# A helical minibinder for the Cohnella lasso peptide biosynthesis B2 protein

A phenylalanine on one of the target's helices marks the binding site, which runs from there across several strands to a loop bearing a methionine. The target is the lasso peptide biosynthesis B2 protein from Cohnella, and the binder is a 64-residue protein that meets it with two helices. All structures and binding effects described here are computational predictions, not measurements.

Target sequence: MTARGWIAFWRRPREKRKLMLEALVFLAWARVMKLLPFSRLKLTFGQPMAETARVHDLAQERLIRGISEAVRVMSRHTLWESQCLVQALAARRMLERRHLDSTLYLGTAKDKMGNLIAHAWLRSGTIYLTGGQERLLFTTVACFGSEREAVGK

Starting binder sequence: DRERQERLERKIERLQERYREIKRFMNAFQRSGGPLDPEELEEFERMVDEVEDQLEILYELFNQ

Modelled complex:
Amino acid sequence: MTARGWIAFWRRPREKRKLMLEALVFLAWARVMKLLPFSRLKLTFGQPMAETARVHDLAQERLIRGISEAVRVMSRHTLWESQCLVQALAARRMLERRHLDSTLYLGTAKDKMGNLIAHAWLRSGTIYLTGGQERLLFTTVACFGSEREAVGK
Amino acid sequence: DRERQERLERKIERLQERYREIKRFMNAFQRSGGPLDPEELEEFERMVDEVEDQLEILYELFNQ
């Protein structure tokens, strides 16, 4: 992080700074989790093929957008590559800590050269926290819903 | 390599079709509100398991 990045960071309100630091921690966590065998990682995705409701209140909306911004901003400043799946997993973990439900989407497309590519995006209520701008270019192949309040362990 | 690409494309197309089928089942089930047909439930569960089993293909795409 450059000196200008440190100045911009400290000029933000305290609440946003806390979200940004949390986002950095969970981006690191998600990057480490991506090293696990897929069979272990997919257990964190949520209920297969379930989608969460598209409802929220104003306070939840504000928090969700704050989390979205924090993950997006901090993903540019990590020392590692923060791919769409890493960003989605980090954002989902932050939502889970606040008992906010979300839906993770996985999709595929072909790039301009005809190569298969994958994309992941995350939605909570009507808000797409990560990957939402590109989602319309992809065809969904799976989704995973979490619960508004955690049930069981 | 061209053969590997073609196999991946076929698997992806199958996943996309399964996703659409599952969503059609879920929508129809929500609208019916009636008793569950055991054969339909079993087929639904089988389709979900198939999608879940094939997700490793996507993970390879994310990691390339």
């Amino acid at each position: 992080m450059t000196a200008r990045g440190w100045i911009a960071f400290w000029r933000r309100p305290r609440e946003k700074r806390k979200l940004m630091l949390e986002a950095l921690v969970f981006l690191a966590w998600a990057r480490v989790m991506k090293l696990l065998p897929f069979s272990r990682l997919k257990l964190t995705f949520g209920q297969p093929m379930a989608e969460t409701a598209r409802v929220h209140d104003l306070a939840q909306e504000r928090l969700i957008r704050g989390i979205s911004e924090a993950v997006r901003v901090m993903s540019r400043h990590t020392l590692w590559e923060s791919q769409c799946l890493v960003q989605a997993l980090a954002a989902r973990r932050m939502l889970e800590r606040r008992h906010l439900d979300s839906t993770l989407y996985l999709g595929t497309a072909k790039d301009k050269m005809g190569n298969l590519i994958a994309h992941a995006w995350l939605r909570s209520g009507t808000i797409y926290l990560t990957g939402g701008q590109e989602r319309l270019l992809f065809t969904t192949v799976a989704c995973f819903g979490s619960e508004r309040e955690a049930v069981g362990k | 390599d061209r053969e590997r690409q073609e196999r991946l494309e076929r698997k992806i197309e199958r996943l996309q079709e399964r996703y659409r089928e599952i969503k059609r089942f879920m929508n129809a089930f929500q609208r019916s509100g009636g008793p569950l047909d055991p054969e339909e439930l079993e087929e639904f569960e089988r389709m979900v398991d198939e999608v879940e089993d094939q997700l490793e293909i996507l993970y390879e795409l994310f990691n390339q």

Each design edits the template, meaning the best binder so far.

## Leucine in place of Gln16, phenylalanine in place of Leu55, methionine in place of Leu58

This binder should bind about as avidly as the template. On the first helix, Leu16 loses glutamine's hydrogen bond to target Thr108 but still touches Thr139 and Val141. On the second, Phe55 keeps leucine's partners, while Met58 adds target Gly107 and Ala118. Gains and losses may cancel, and the edits are dropped.

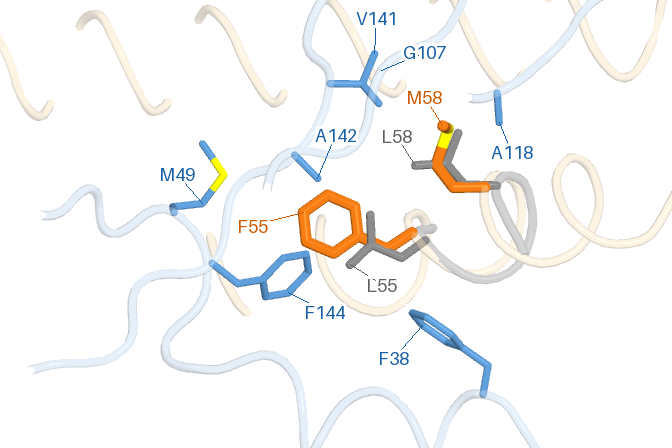
Phe55 and Met58 near target Phe38, Ala118 and Phe144, with old side chains gray, new ones orange and target residues blue. Each close-up shows one of several predicted models, with close polar atoms joined by dashes; the text counts only contacts that most of the models share.

## Phenylalanine in place of Leu15

The predicted effect on binding is negative. Both side chains rest against target Val141, so the larger ring finds no new partner. The contacts do not explain the loss, and Leu15 stays.

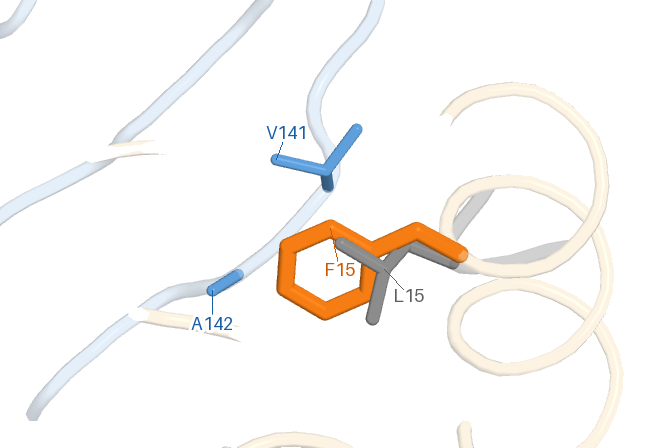
Phe15 beside target Val141 and Ala142.

## Leucine in place of Ile12, aspartate in place of Gln16, glutamate in place of Tyr19

Judged against the template, these edits confer greatly diminished predicted binding. No reliable complex emerges. In the template, these first-helix residues cover the target's strands, with Tyr19 spanning Met49, Thr140, Val141 and Ala142. Burying carboxylates there is plausibly costly, though no edit can be singled out. All are discarded.

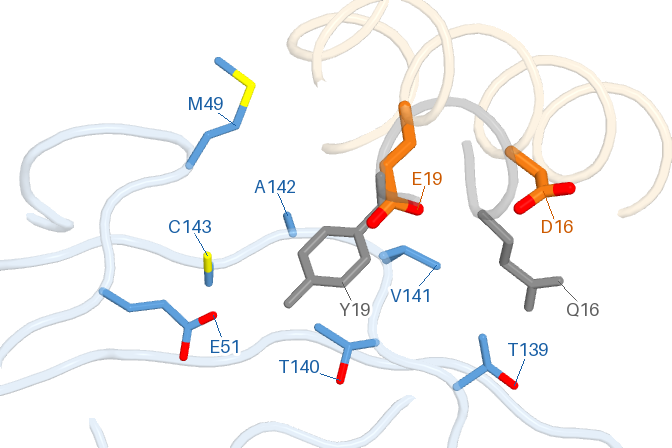
Glu19 and Asp16, with target Met49 and Thr139 to Cys143.

## Glutamine in place of Tyr59

In the model, this variant looks like a better binder than the template. On the second helix, tyrosine touches target Lys34, Phe38, Leu41 and Leu85 and hydrogen-bonds to the Lys34 backbone. Glutamine instead lies against Pro37 and Phe38 and bonds to the Phe38 backbone. Binder Phe62 also gains contact with Phe38 and a backbone hydrogen bond to Lys34, suggesting that the slimmer amide lets the helix settle better. This design becomes the template.

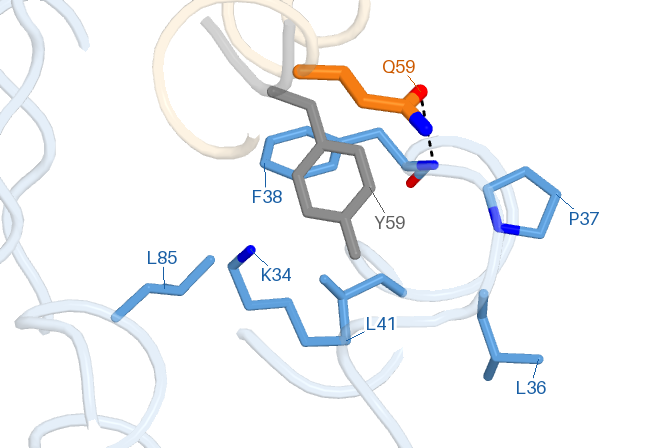
Gln59 near target Lys34, Pro37 and Phe38.

## Serine in place of Tyr19, asparagine in place of Lys23, isoleucine in place of Leu58

There is reason to expect that these edits make binding weaker. Ser19 trades a broad aromatic contact for a hydrogen bond to the target's Val141 backbone. Asn23 only grazes target Met49, losing lysine's bond to that backbone and its salt bridge with Glu51. Ile58 keeps target Leu106 but loses Val141. Any of these losses could contribute, and the template stands.

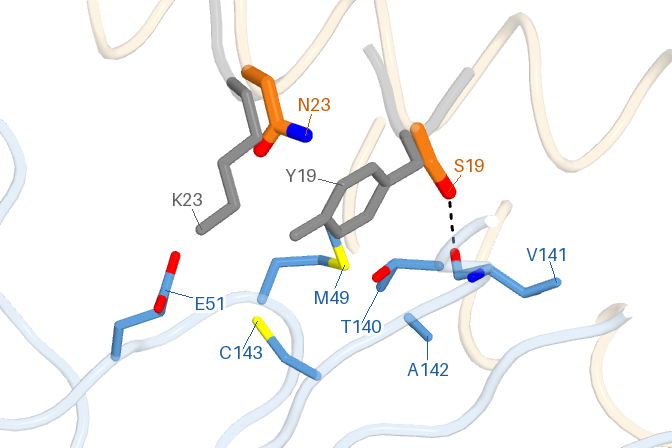
Ser19 and Asn23 facing target Met49, Glu51 and Val141.

## Tyrosine in place of Leu8, glutamate in place of Gln16, aspartate in place of Glu56

This binder should bind about as avidly as the template. Tyr8 meets target Leu116 as leucine does, and Glu16 preserves the hydrogen bond to Thr108. Asp56 adds a salt bridge with target Lys42, but contacts lost elsewhere may offset it. None is carried forward.

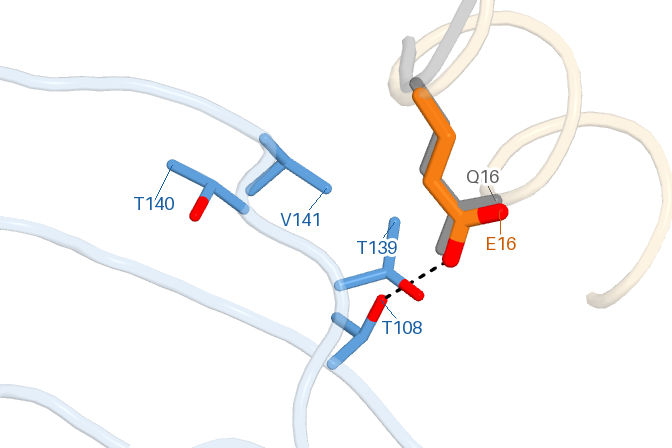
Glu16 beside target Thr108, Thr139 and Val141.

## Glutamate in place of Lys23, glutamate in place of Val48, isoleucine in place of Phe62

The predicted effect on binding is strongly negative. The binder can no longer be placed with confidence. In the template, Phe62 occupies a largely nonpolar pocket formed by target Phe38, Cys84, Leu85, Leu106 and Ala118 to Ala120, which isoleucine may underfill. The glutamates could also repel target Glu51 and put charge against Pro48 and Met49. These causes cannot be separated, and the edits are dropped.

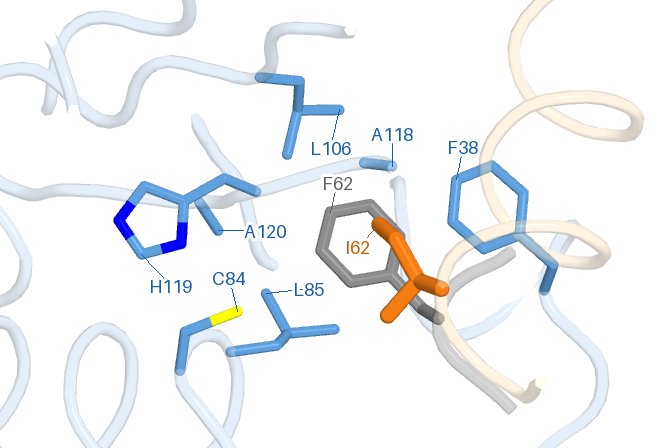
Ile62, with target Phe38, Cys84, Leu85, Leu106 and Ala118 to Ala120.

## Lysine in place of Met26, arginine in place of Gly34, methionine in place of Leu36

Judged against the template, these edits confer improved predicted binding. Met26, on the first helix, only brushes target Met49, whereas lysine hydrogen-bonds to its backbone. Positions 34 and 36, in the binder's loop, make no lasting target contact before or after. The new bond is a plausible cause, but the loop edits may act through the fold. All three enter the template.

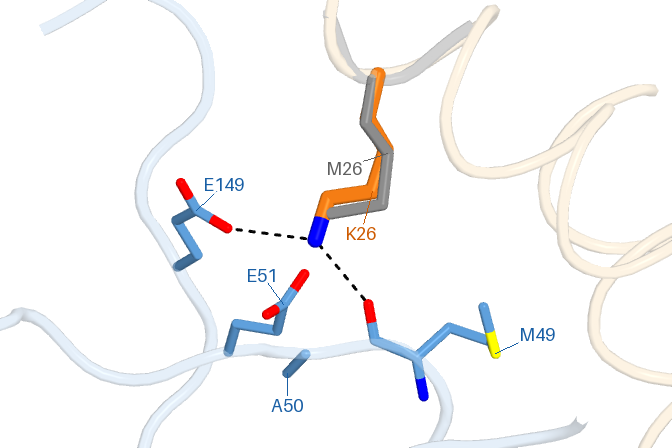
Lys26 near target Met49, Ala50 and Glu51.

## Glutamate in place of Ile22

In the model, this variant looks like a worse binder than the template. Glutamate still touches target Met49, but a carboxylate is probably a poorer partner than isoleucine for that nonpolar side chain. Binder Ile12 and Glu56 also lose contacts. Ile22 stays.

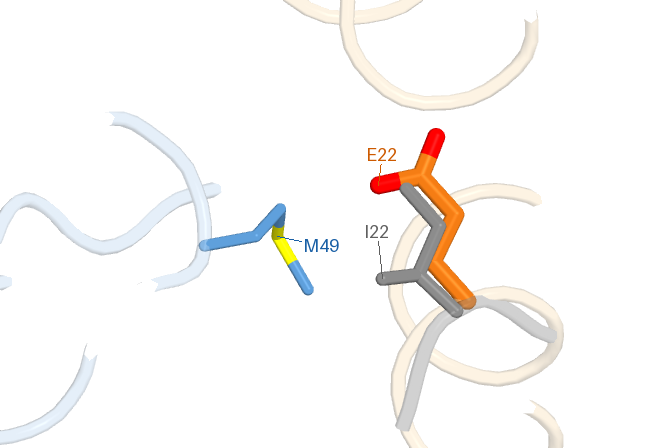
Glu22 beside target Met49.

## Methionine in place of Glu52, proline in place of Glu56

There is reason to expect that these second-helix edits make binding stronger. Met52 keeps the backbone hydrogen bond to target Lys42 and the contact with Pro48, and now also lies against Lys42 and Phe144. Pro56 still touches target Ser39 but gives up a bond to its backbone and contact with Phe38. Added nonpolar burial may outweigh the losses, though neither edit is tested alone. Both join the template.

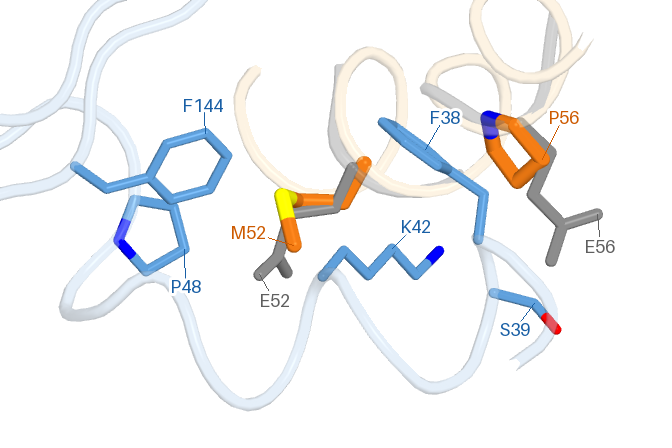
Met52 and Pro56 among target Phe38, Ser39, Lys42, Pro48 and Phe144.

## Asparagine in place of Leu58, glycine in place of Leu61

This binder should bind far less avidly than the template. Asn58 leaves target Leu106, and Gly61 exchanges side-chain contact with Leu116 and Ala118 for a backbone hydrogen bond to Ala118. The binder shifts, and its bonds to Thr108 and Met49 break. The leucines probably help seat the second helix on the strands, and both are retained.

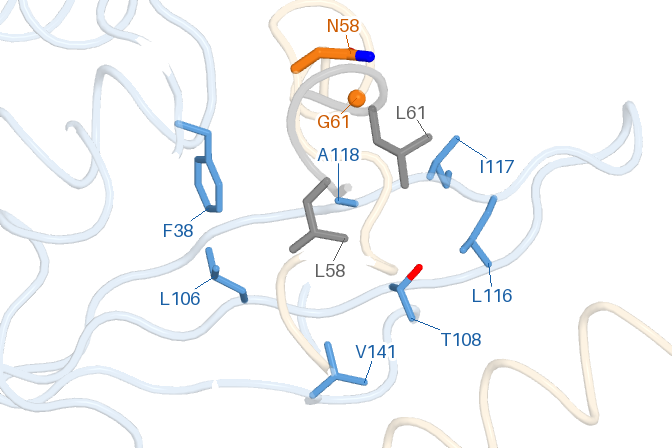
Gly61 and Asn58 near target Leu106, Leu116 and Ala118.

## Glycine in place of Glu9

The predicted effect on binding is neutral. Glycine forfeits the salt bridge with target Lys110 and scarcely reaches Leu116. That ion pair may be too exposed to water to contribute much. The template keeps Glu9.

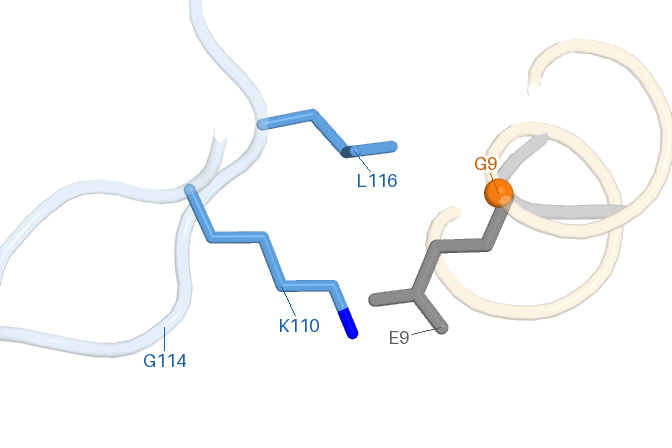
Gly9 near target Lys110 and Leu116.

## Arginine in place of Gln30

Judged against the template, this edit confers no appreciable change in predicted binding. Neither side chain steadily contacts the target from this end of the first helix, which probably explains the tolerance. Gln30 stays.

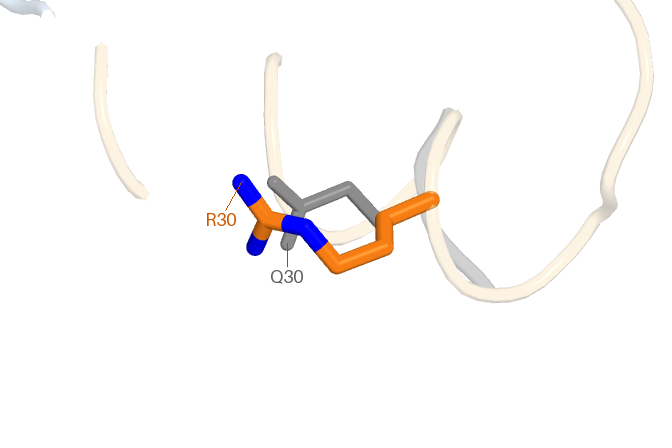
Arg30, with no target residue close enough to be drawn.

## Valine in place of Ile12

In the model, this variant looks like neither a better nor a worse binder than the template. Valine keeps isoleucine's contacts with target Thr108 and Leu116, so a smaller branched side chain seems sufficient. Ile12 is retained.

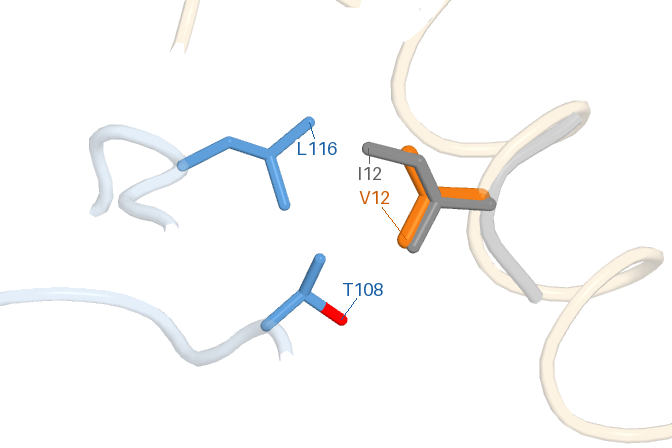
Val12 beside target Thr108 and Leu116.

## Phenylalanine in place of Gln59, serine in place of Leu61

There is reason to expect that these edits make binding weaker. Phe59 reaches target Leu41, Phe45, Leu85 and Leu106 but loses the hydrogen bond to the Phe38 backbone. Ser61 trades nonpolar contact with target Leu116 and Ala118 for a bond to the Leu116 backbone. Either exchange could be responsible, although the earlier tyrosine also fares worse than glutamine. Neither is kept.

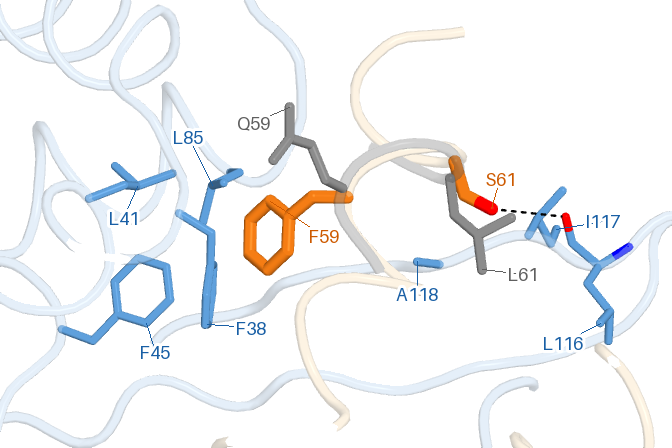
Phe59 and Ser61, with target Phe38, Leu41, Leu85, Leu116 and Ala118.

## Valine in place of Leu58

This binder should bind about as avidly as the template. Valine touches target Thr108 instead of Leu106, and neighbouring binder residues exchange some contacts, apparently at little net cost. Leu58 stays.

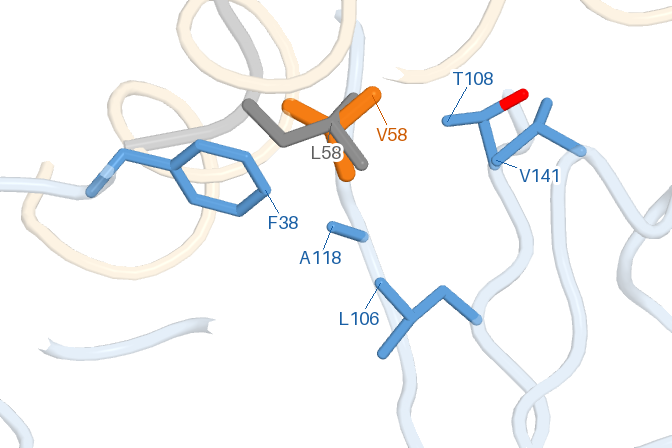
Val58 near target Leu106 and Thr108.

## The final design

The best design carries Lys26, Arg34, Met36, Met52, Pro56 and Gln59. It is predicted to bind far better than the starting binder, through a confidently modelled interface.

Final binder sequence: DRERQERLERKIERLQERYREIKRFKNAFQRSGRPMDPEELEEFERMVDEVMDQLPILQELFNQ

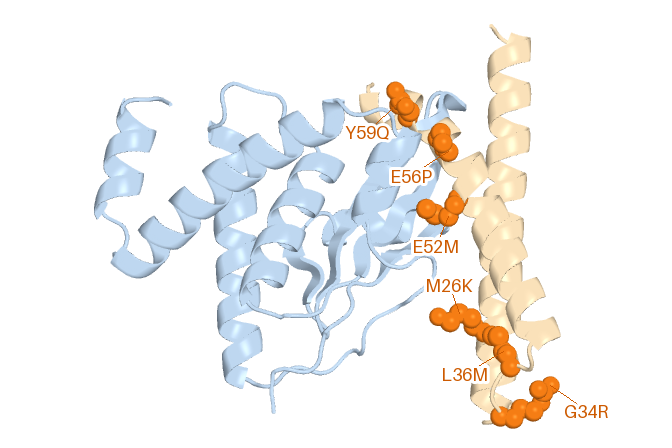
The whole final complex, with the target pale blue, the binder pale orange and side chains that differ from the start as orange spheres.

## What the predictions favor

On the binder's second helix, the predictions favor Phe62 in the pocket beside target Leu85, nonpolar side chains at 55, 58 and 61, and Met52 together with Pro56. Position 59 prefers glutamine, which bonds to the target's Phe38 backbone, over an aromatic ring.

On the first helix, they favor leucine over phenylalanine at 15, Tyr19 across the target's strand, Ile22 against target Met49, and lysines at 23 and 26 facing Glu51 and the Met49 backbone. Positions 9 and 30 tolerate the edits tried, as do 12 and 58 with valine. Evidence for 19, 23, 26, 52, 55, 56, 61 and 62 comes only from combined edits.

The changes to avoid are acidic side chains against target Met49 and small or polar replacements for the residues covering the strands. In these models, designs that trade such nonpolar contact for a backbone hydrogen bond at 19 or 61 fare worse.